Student: The target is the IPT/TIG domain of Plexin-2 from Caenorhabditis briggsae: VSIFSAYPLYGPISGGTRITLYGQNLSSGSRISVTVGGLPCPIERINSSTVLTCLTPSGSSIGKSAKVVVHVDHSQIQLDQPFEYR

The starting minibinder is: HNSIKISKKQYKKLKKIFKKVFKKQLKILKKLEGLEKFADLVDHAKNIAEDGIKQLDAAESSEEFGPKYKDFKNMVISITRIIKFILKEIAQ

Here is the predicted structure of the unmutated complex.
Amino acid sequence: VSIFSAYPLYGPISGGTRITLYGQNLSSGSRISVTVGGLPCPIERINSSTVLTCLTPSGSSIGKSAKVVVHVDHSQIQLDQPFEYR
Amino acid sequence: HNSIKISKKQYKKLKKIFKKVFKKQLKILKKLEGLEKFADLVDHAKNIAEDGIKQLDAAESSEEFGPKYKDFKNMVISITRIIKFILKEIAQ
């Protein structure tokens, strides 16, 4: 499993932005979860082996810039580009 | 953090460049539409490019464009990564 990008990389401080993560082997049976700024980004859908979506949490306790981390079983993939709360 | 001061002259040039890039990316993505395995990726990349053009058209001043410069750059990068991934996969 790998993740190489996400879009959009910005959203309101109140949260609820649907972000789409792009990768490969997302539906391989591994446990996958996403965090934004250390808080859960609940997965809405795993659309295919290459696309999943999650809903951003409220950013009020996180701040302006939030790390996006994908957790696959016991490993972590941190995206290069942070999510910006606006 | 990445709000770049952009002159009125630079703003118009950069807007044209981004719009041209998004349109070129859409042309490529249209050629990739028949690939069932990558349909979701192609669809998402097209949505990003279309949103980019929409936001460029809506930015009517350097003051509106400047804060979004990083967003446009990130859109171009995301689309490029998707296109490169698909092309690499079909070349193998």
């Amino acid at each position: 499993v790998s993740i190489f990008s996400a879009y959009p990389l910005y959203g309101p401080i109140s949260g609820g932005t649907r972000i789409t993560l792009y990768g490969q082997n997302l539906s391989s049976g591994s446990r996958i979860s996403v965090t934004v700024g250390g808080l859960p980004c609940p997965i809405e859908r795993i659309n295919s082996s290459t696309v999943l979506t999650c809903l951003t949490p409220s950013g009020s306790s996180i701040g302006k810039s939030a790390k996006v981390v994908v957790h696959v079983d016991h490993s972590q993939i941190q995206l290069d580009q942070p999510f910006e709360y606006r | 953090h990445n709000s770049i001061k952009i002159s009125k002259k630079q703003y118009k040039k950069l807007k044209k460049i981004f719009k041209k890039v998004f349109k070129k990316q859409l042309k490529i993505l249209k050629k990739l539409e028949g690939l069932e395995k990558f349909a979701d990726l192609v669809d998402h990349a097209k949505n990003i490019a279309e949103d980019g053009i929409k936001q460029l058209d809506a930015a009517e001043s350097s003051e509106e464009f400047g804060p979004k410069y990083k967003d446009f750059k990130n859109m171009v990068i995301s689309i490029t990564r998707i296109i490169k991934f698909i092309l690499k996969e079909i070349a193998q």

Tutor: All structures and outcomes here are computed, not measured.

Student: What does L41K do?

Tutor: L41, on the binder's second helix, packs against target Y22 and T50. Lysine is predicted to diminish binding. No reliable pose emerges, perhaps because a charge is poorly accommodated against those side chains.

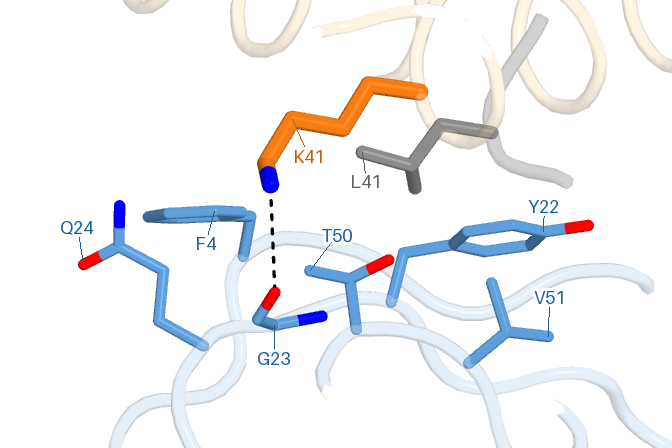
L41K near target F4, Y22 and T50, with the old side chain gray, the new one orange and target residues blue. The close-ups each come from a single predicted structure, whose polar contacts are dashed; only those that persist from model to model count as bonds in the text.

Student: And D40Y, next door?

Tutor: D40 hydrogen-bonds to target S48 and touches V51. Predicted affinity is lower, and the binder's placement is uncertain. A bulky ring may be unable to replace that short polar link.

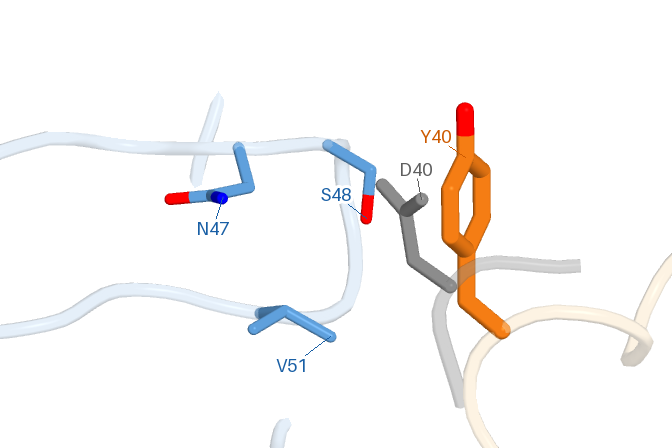
D40Y beside target N47, S48 and V51.

Student: What about N74Q?

Tutor: N74, on the third helix, hydrogen-bonds to target Q81. Glutamine is predicted to boost binding, so this variant becomes the template, the design that further mutations build on. Q74 bonds to the target's L9 backbone and packs against L9 and Y10, plausibly helped by its extra reach. Binder S78 also gains a bond to the target's A6 backbone, while D51 loses its bond to target Y7 and K70 its salt bridge to target E84.

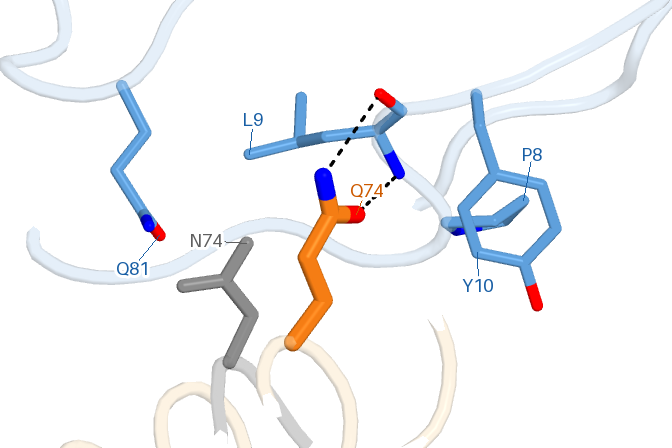
N74Q with target L9, Y10 and Q81.

Student: How does D71F fare?

Tutor: D71, also on the third helix, rests against target Y10 and forms a salt bridge with R86. The variant underperforms the template in silico. Phenylalanine touches both residues but cannot pair with arginine's charge, which likely matters here.

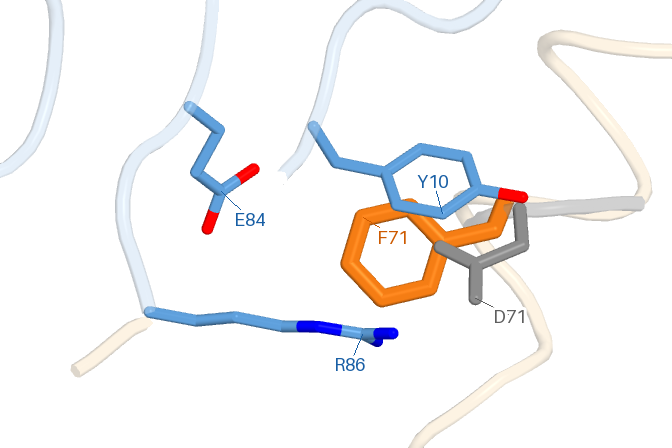
D71F among target Y10, E84 and R86.

Student: What happens with L41A+I48T+Q74F?

Tutor: In the template, L41 touches target F4, Y22 and T50, I48 on the second helix meets Y7, and Q74 holds the L9 backbone. Predicted affinity is far lower, with no dependable pose. Two hydrophobic side chains shrink and a hydrogen-bonding amide disappears, but their effects cannot be separated.

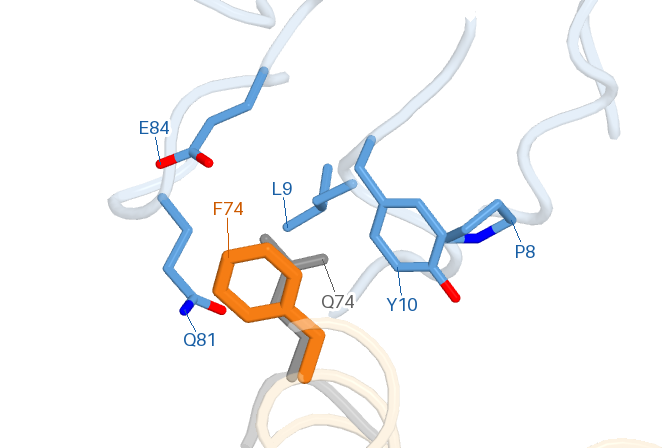
Q74F near target L9, Y10 and Q81.

Student: And L41Q alone?

Tutor: This replaces the leucine lying against target F4, Y22 and T50. The variant is expected to be a much weaker binder and has no trustworthy placement. Glutamine is neutral, so the patch seems to disfavor polarity even without charge.

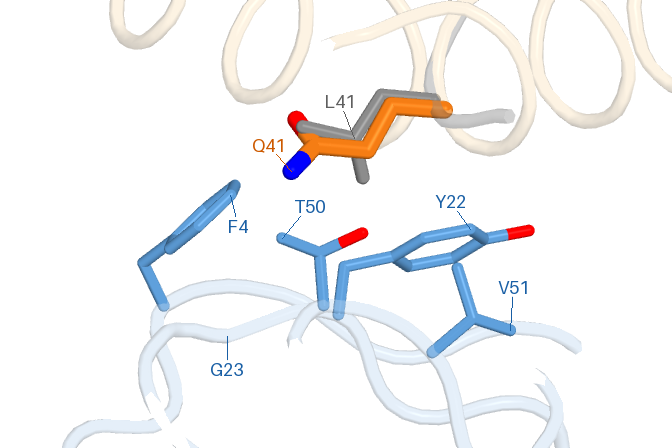
L41Q beside target F4, Y22 and T50.

Student: What about H44L+D71I+S78L?

Tutor: H44, on the second helix, touches target Y22 and V51, and D71 pairs with R86. S78, on the third, bonds to target S5 and A6 and touches Y7. The combination is predicted to bind far more weakly, and its pose is unresolved. Lost polar contacts or crowding at position 78 could contribute.

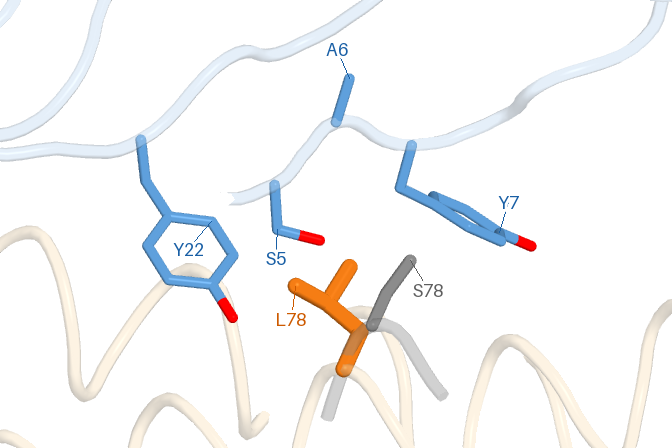
S78L with target S5, A6, Y7 and Y22.

Student: How about L41M?

Tutor: Again the leucine's contacts with target F4, Y22 and T50 are at stake. Predicted affinity is about the same, so the template keeps leucine. Methionine reaches all three, suggesting that another flexible, nonpolar side chain can serve.

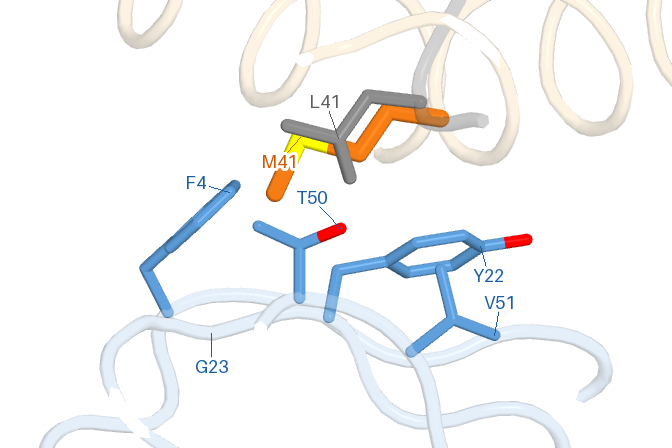
L41M near target F4, Y22 and T50.

Student: What does N2W+Q74E+I82L do?

Tutor: N2, in a binder loop, touches target R86, Q74 bonds to the L9 backbone, and I82 on the third helix meets Y22. Together the mutations are predicted to diminish binding sharply, leaving no credible pose. Glutamate lacks glutamine's hydrogen-bond donor, though either other mutation might be responsible.

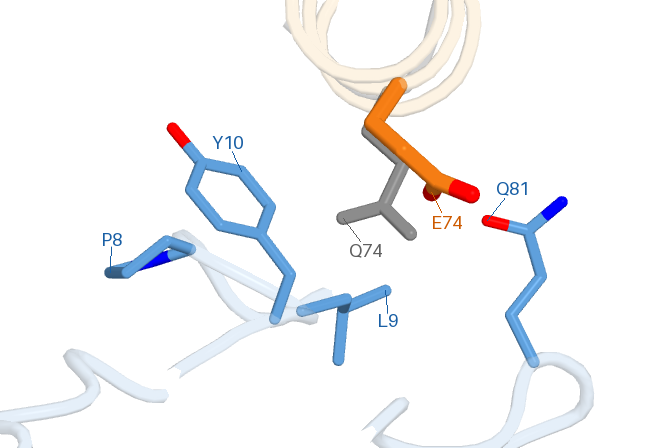
Q74E beside target L9, Y10 and Q81.

Student: And D40F+L41M+S78G?

Tutor: D40 bonds to target S48, L41 sits against Y22 and its neighbors, and S78 bonds to S5 and A6. This variant is expected to be a weaker binder, with uncertain placement. Since L41M alone makes little difference, suspicion falls on the ring at 40 or the glycine, which can destabilize a helix.

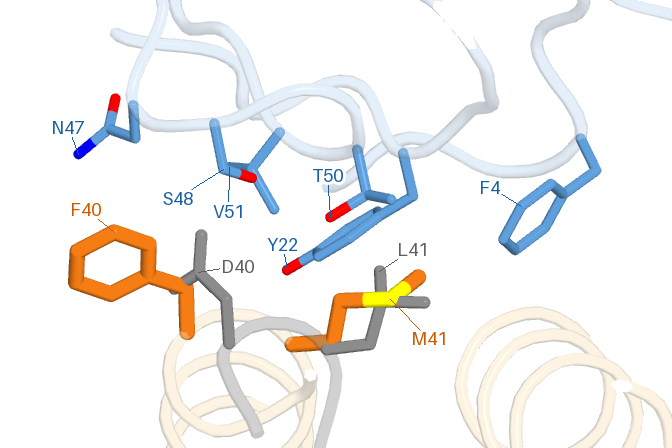
L41M and D40F with target F4, Y22, S48, T50 and V51.

Student: What about F85R?

Tutor: F85, late in the third helix, packs against target F4 and Q24. With arginine, predicted affinity is lower and no convincing pose appears. A flexible, charged side chain probably covers the target's F4 ring less well.

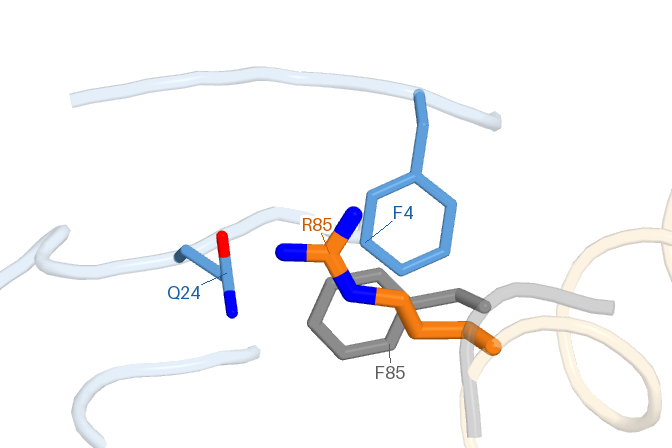
F85R next to target F4 and Q24.

Student: How does N2E+Q74M+R81S turn out?

Tutor: N2 touches target R86 and Q74 bonds to the L9 backbone. Binder R81, on the third helix, touches target S5 and pairs with D80. The variant is predicted to bind more weakly. E2 makes no lasting contact, M74 packs against target L9 and Y10 without the hydrogen bond, and S81 only grazes F4 and S5. Losing the bond and salt bridge could explain this, but no mutation is isolated.

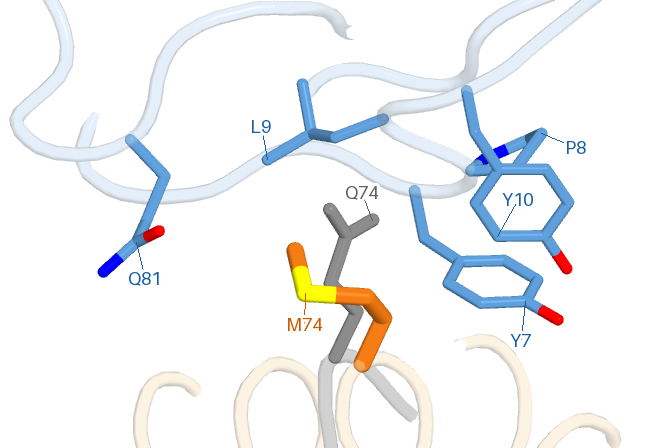
Q74M among target Y7, L9 and Y10.

Student: And S78T?

Tutor: S78 bonds to target S5 and A6 and touches Y7. Threonine is predicted to boost binding greatly, making this the template. T78 gives up those bonds and packs against both Y7 and Y22, while binder R81 and I82 gain contact with target F4 and L41 loses it. The added methyl group likely improves the fit between the tyrosines.

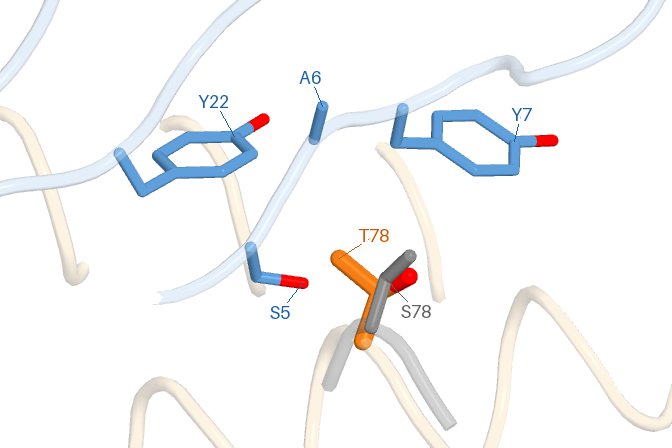
S78T near target S5, A6, Y7 and Y22.

Student: What happens with L41F+D71S+Q74N?

Tutor: L41 now touches target Y22 and T50, D71 pairs with R86, and Q74 packs against Y7, L9 and Y10 while bonding to L9. The variant underperforms by a wide margin in silico. F41 adds contact with target F4, S71 hydrogen-bonds to R86, and N74 bonds to the A6 and L9 backbone. However, the R86 salt bridge, position 74's tyrosine packing and binder D40's bond to target S48 all vanish. Those losses may outweigh the new bonds.

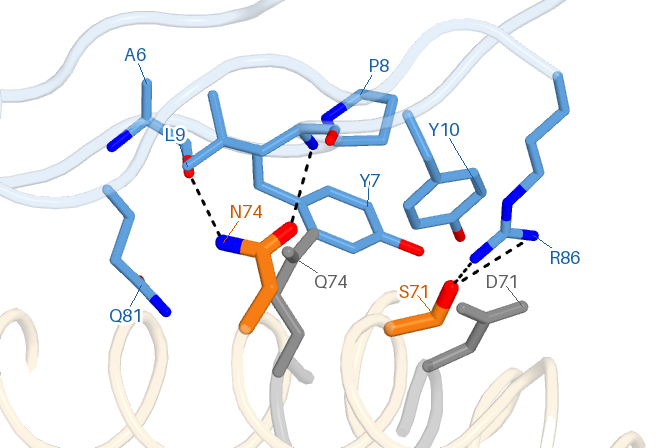
Q74N and D71S with target A6, Y7, L9, Y10 and R86.

Student: What about K88N?

Tutor: K88, on the third helix, has no persistent target contact. Predicted affinity is essentially unchanged, and the template stays. Asparagine makes no lasting contact either, which probably explains the indifference.

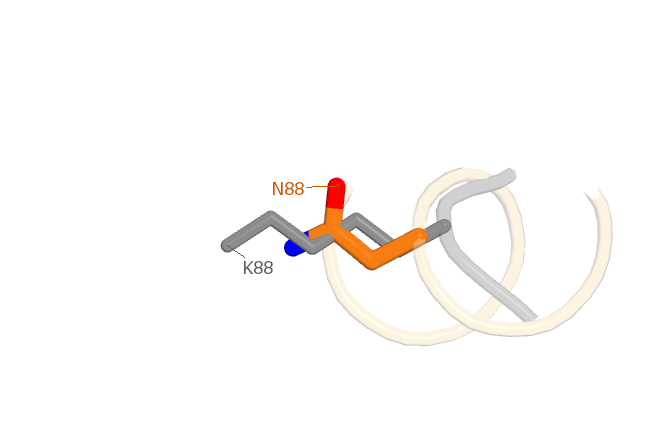
K88N, with no target residue close enough to draw.

Student: And F22L+H44S+E89Q?

Tutor: Binder F22, on the first helix, has no regular target contact. H44 touches target Y22 and V51, and E89 on the third helix now bonds to Q24. The variant is predicted to bind more tightly and becomes the template. S44 packs against and hydrogen-bonds to target Y22, and binder L41 gains contact with V51. L22 stays off the interface, and Q89 only brushes target Q24. The smaller serine may let the helix settle better, but the gain cannot be assigned to one mutation.

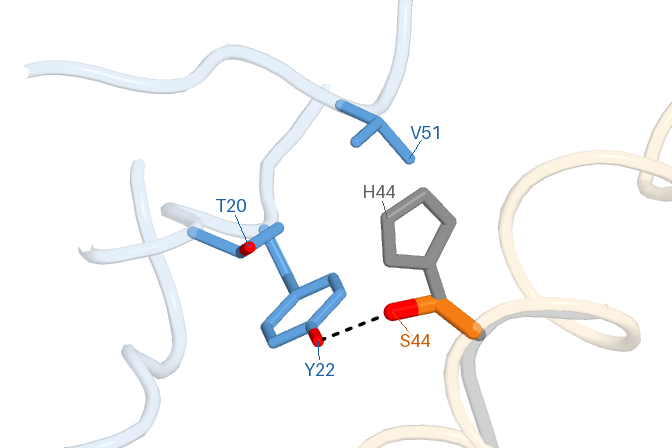
H44S beside target T20, Y22 and V51.

Student: Which design is best overall?

Tutor: That last template, carrying F22L+H44S+N74Q+S78T+E89Q. It is expected to be a much stronger binder than the start, and its interface is modelled with confidence: HNSIKISKKQYKKLKKIFKKVLKKQLKILKKLEGLEKFADLVDSAKNIAEDGIKQLDAAESSEEFGPKYKDFKQMVITITRIIKFILKQIAQ

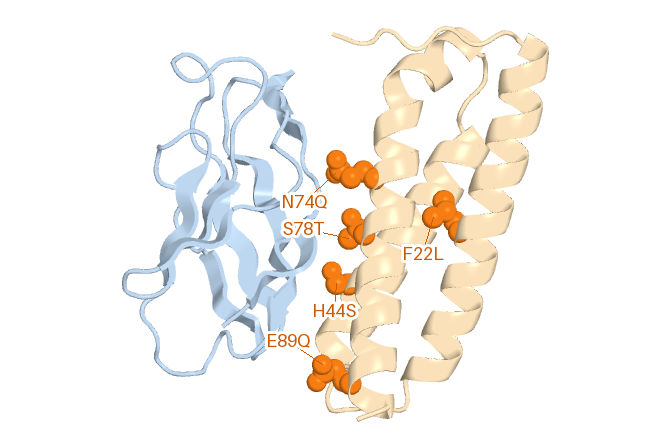
The final complex, with the target pale blue, the binder pale orange and side chains that differ from the start as orange spheres.

Student: So what does this target want from a binder?

Tutor: The predictions favor close packing over the target's aromatic residues F4, Y7, Y10 and Y22, using the binder's second and third helices. They favor threonine at binder position 78, against Y7 and Y22, and glutamine at 74, combining packing with a bond to the L9 backbone. Position 41 suits leucine or methionine, and 85 suits phenylalanine. Binder I48, M75 and I82 supply further hydrophobic contact, though none is varied alone.

The favored design also keeps polar partners: binder D71 for target R86, R81 for target D80, and D40 for target S48. Serine at 44 fits target Y22, on the evidence of one combined variant.

The predictions argue against polar or charged residues at 41, arginine at 85, and aromatic rings in place of D40 or D71. Here, fit appears to matter more than simply adding hydrogen bonds or hydrophobic bulk.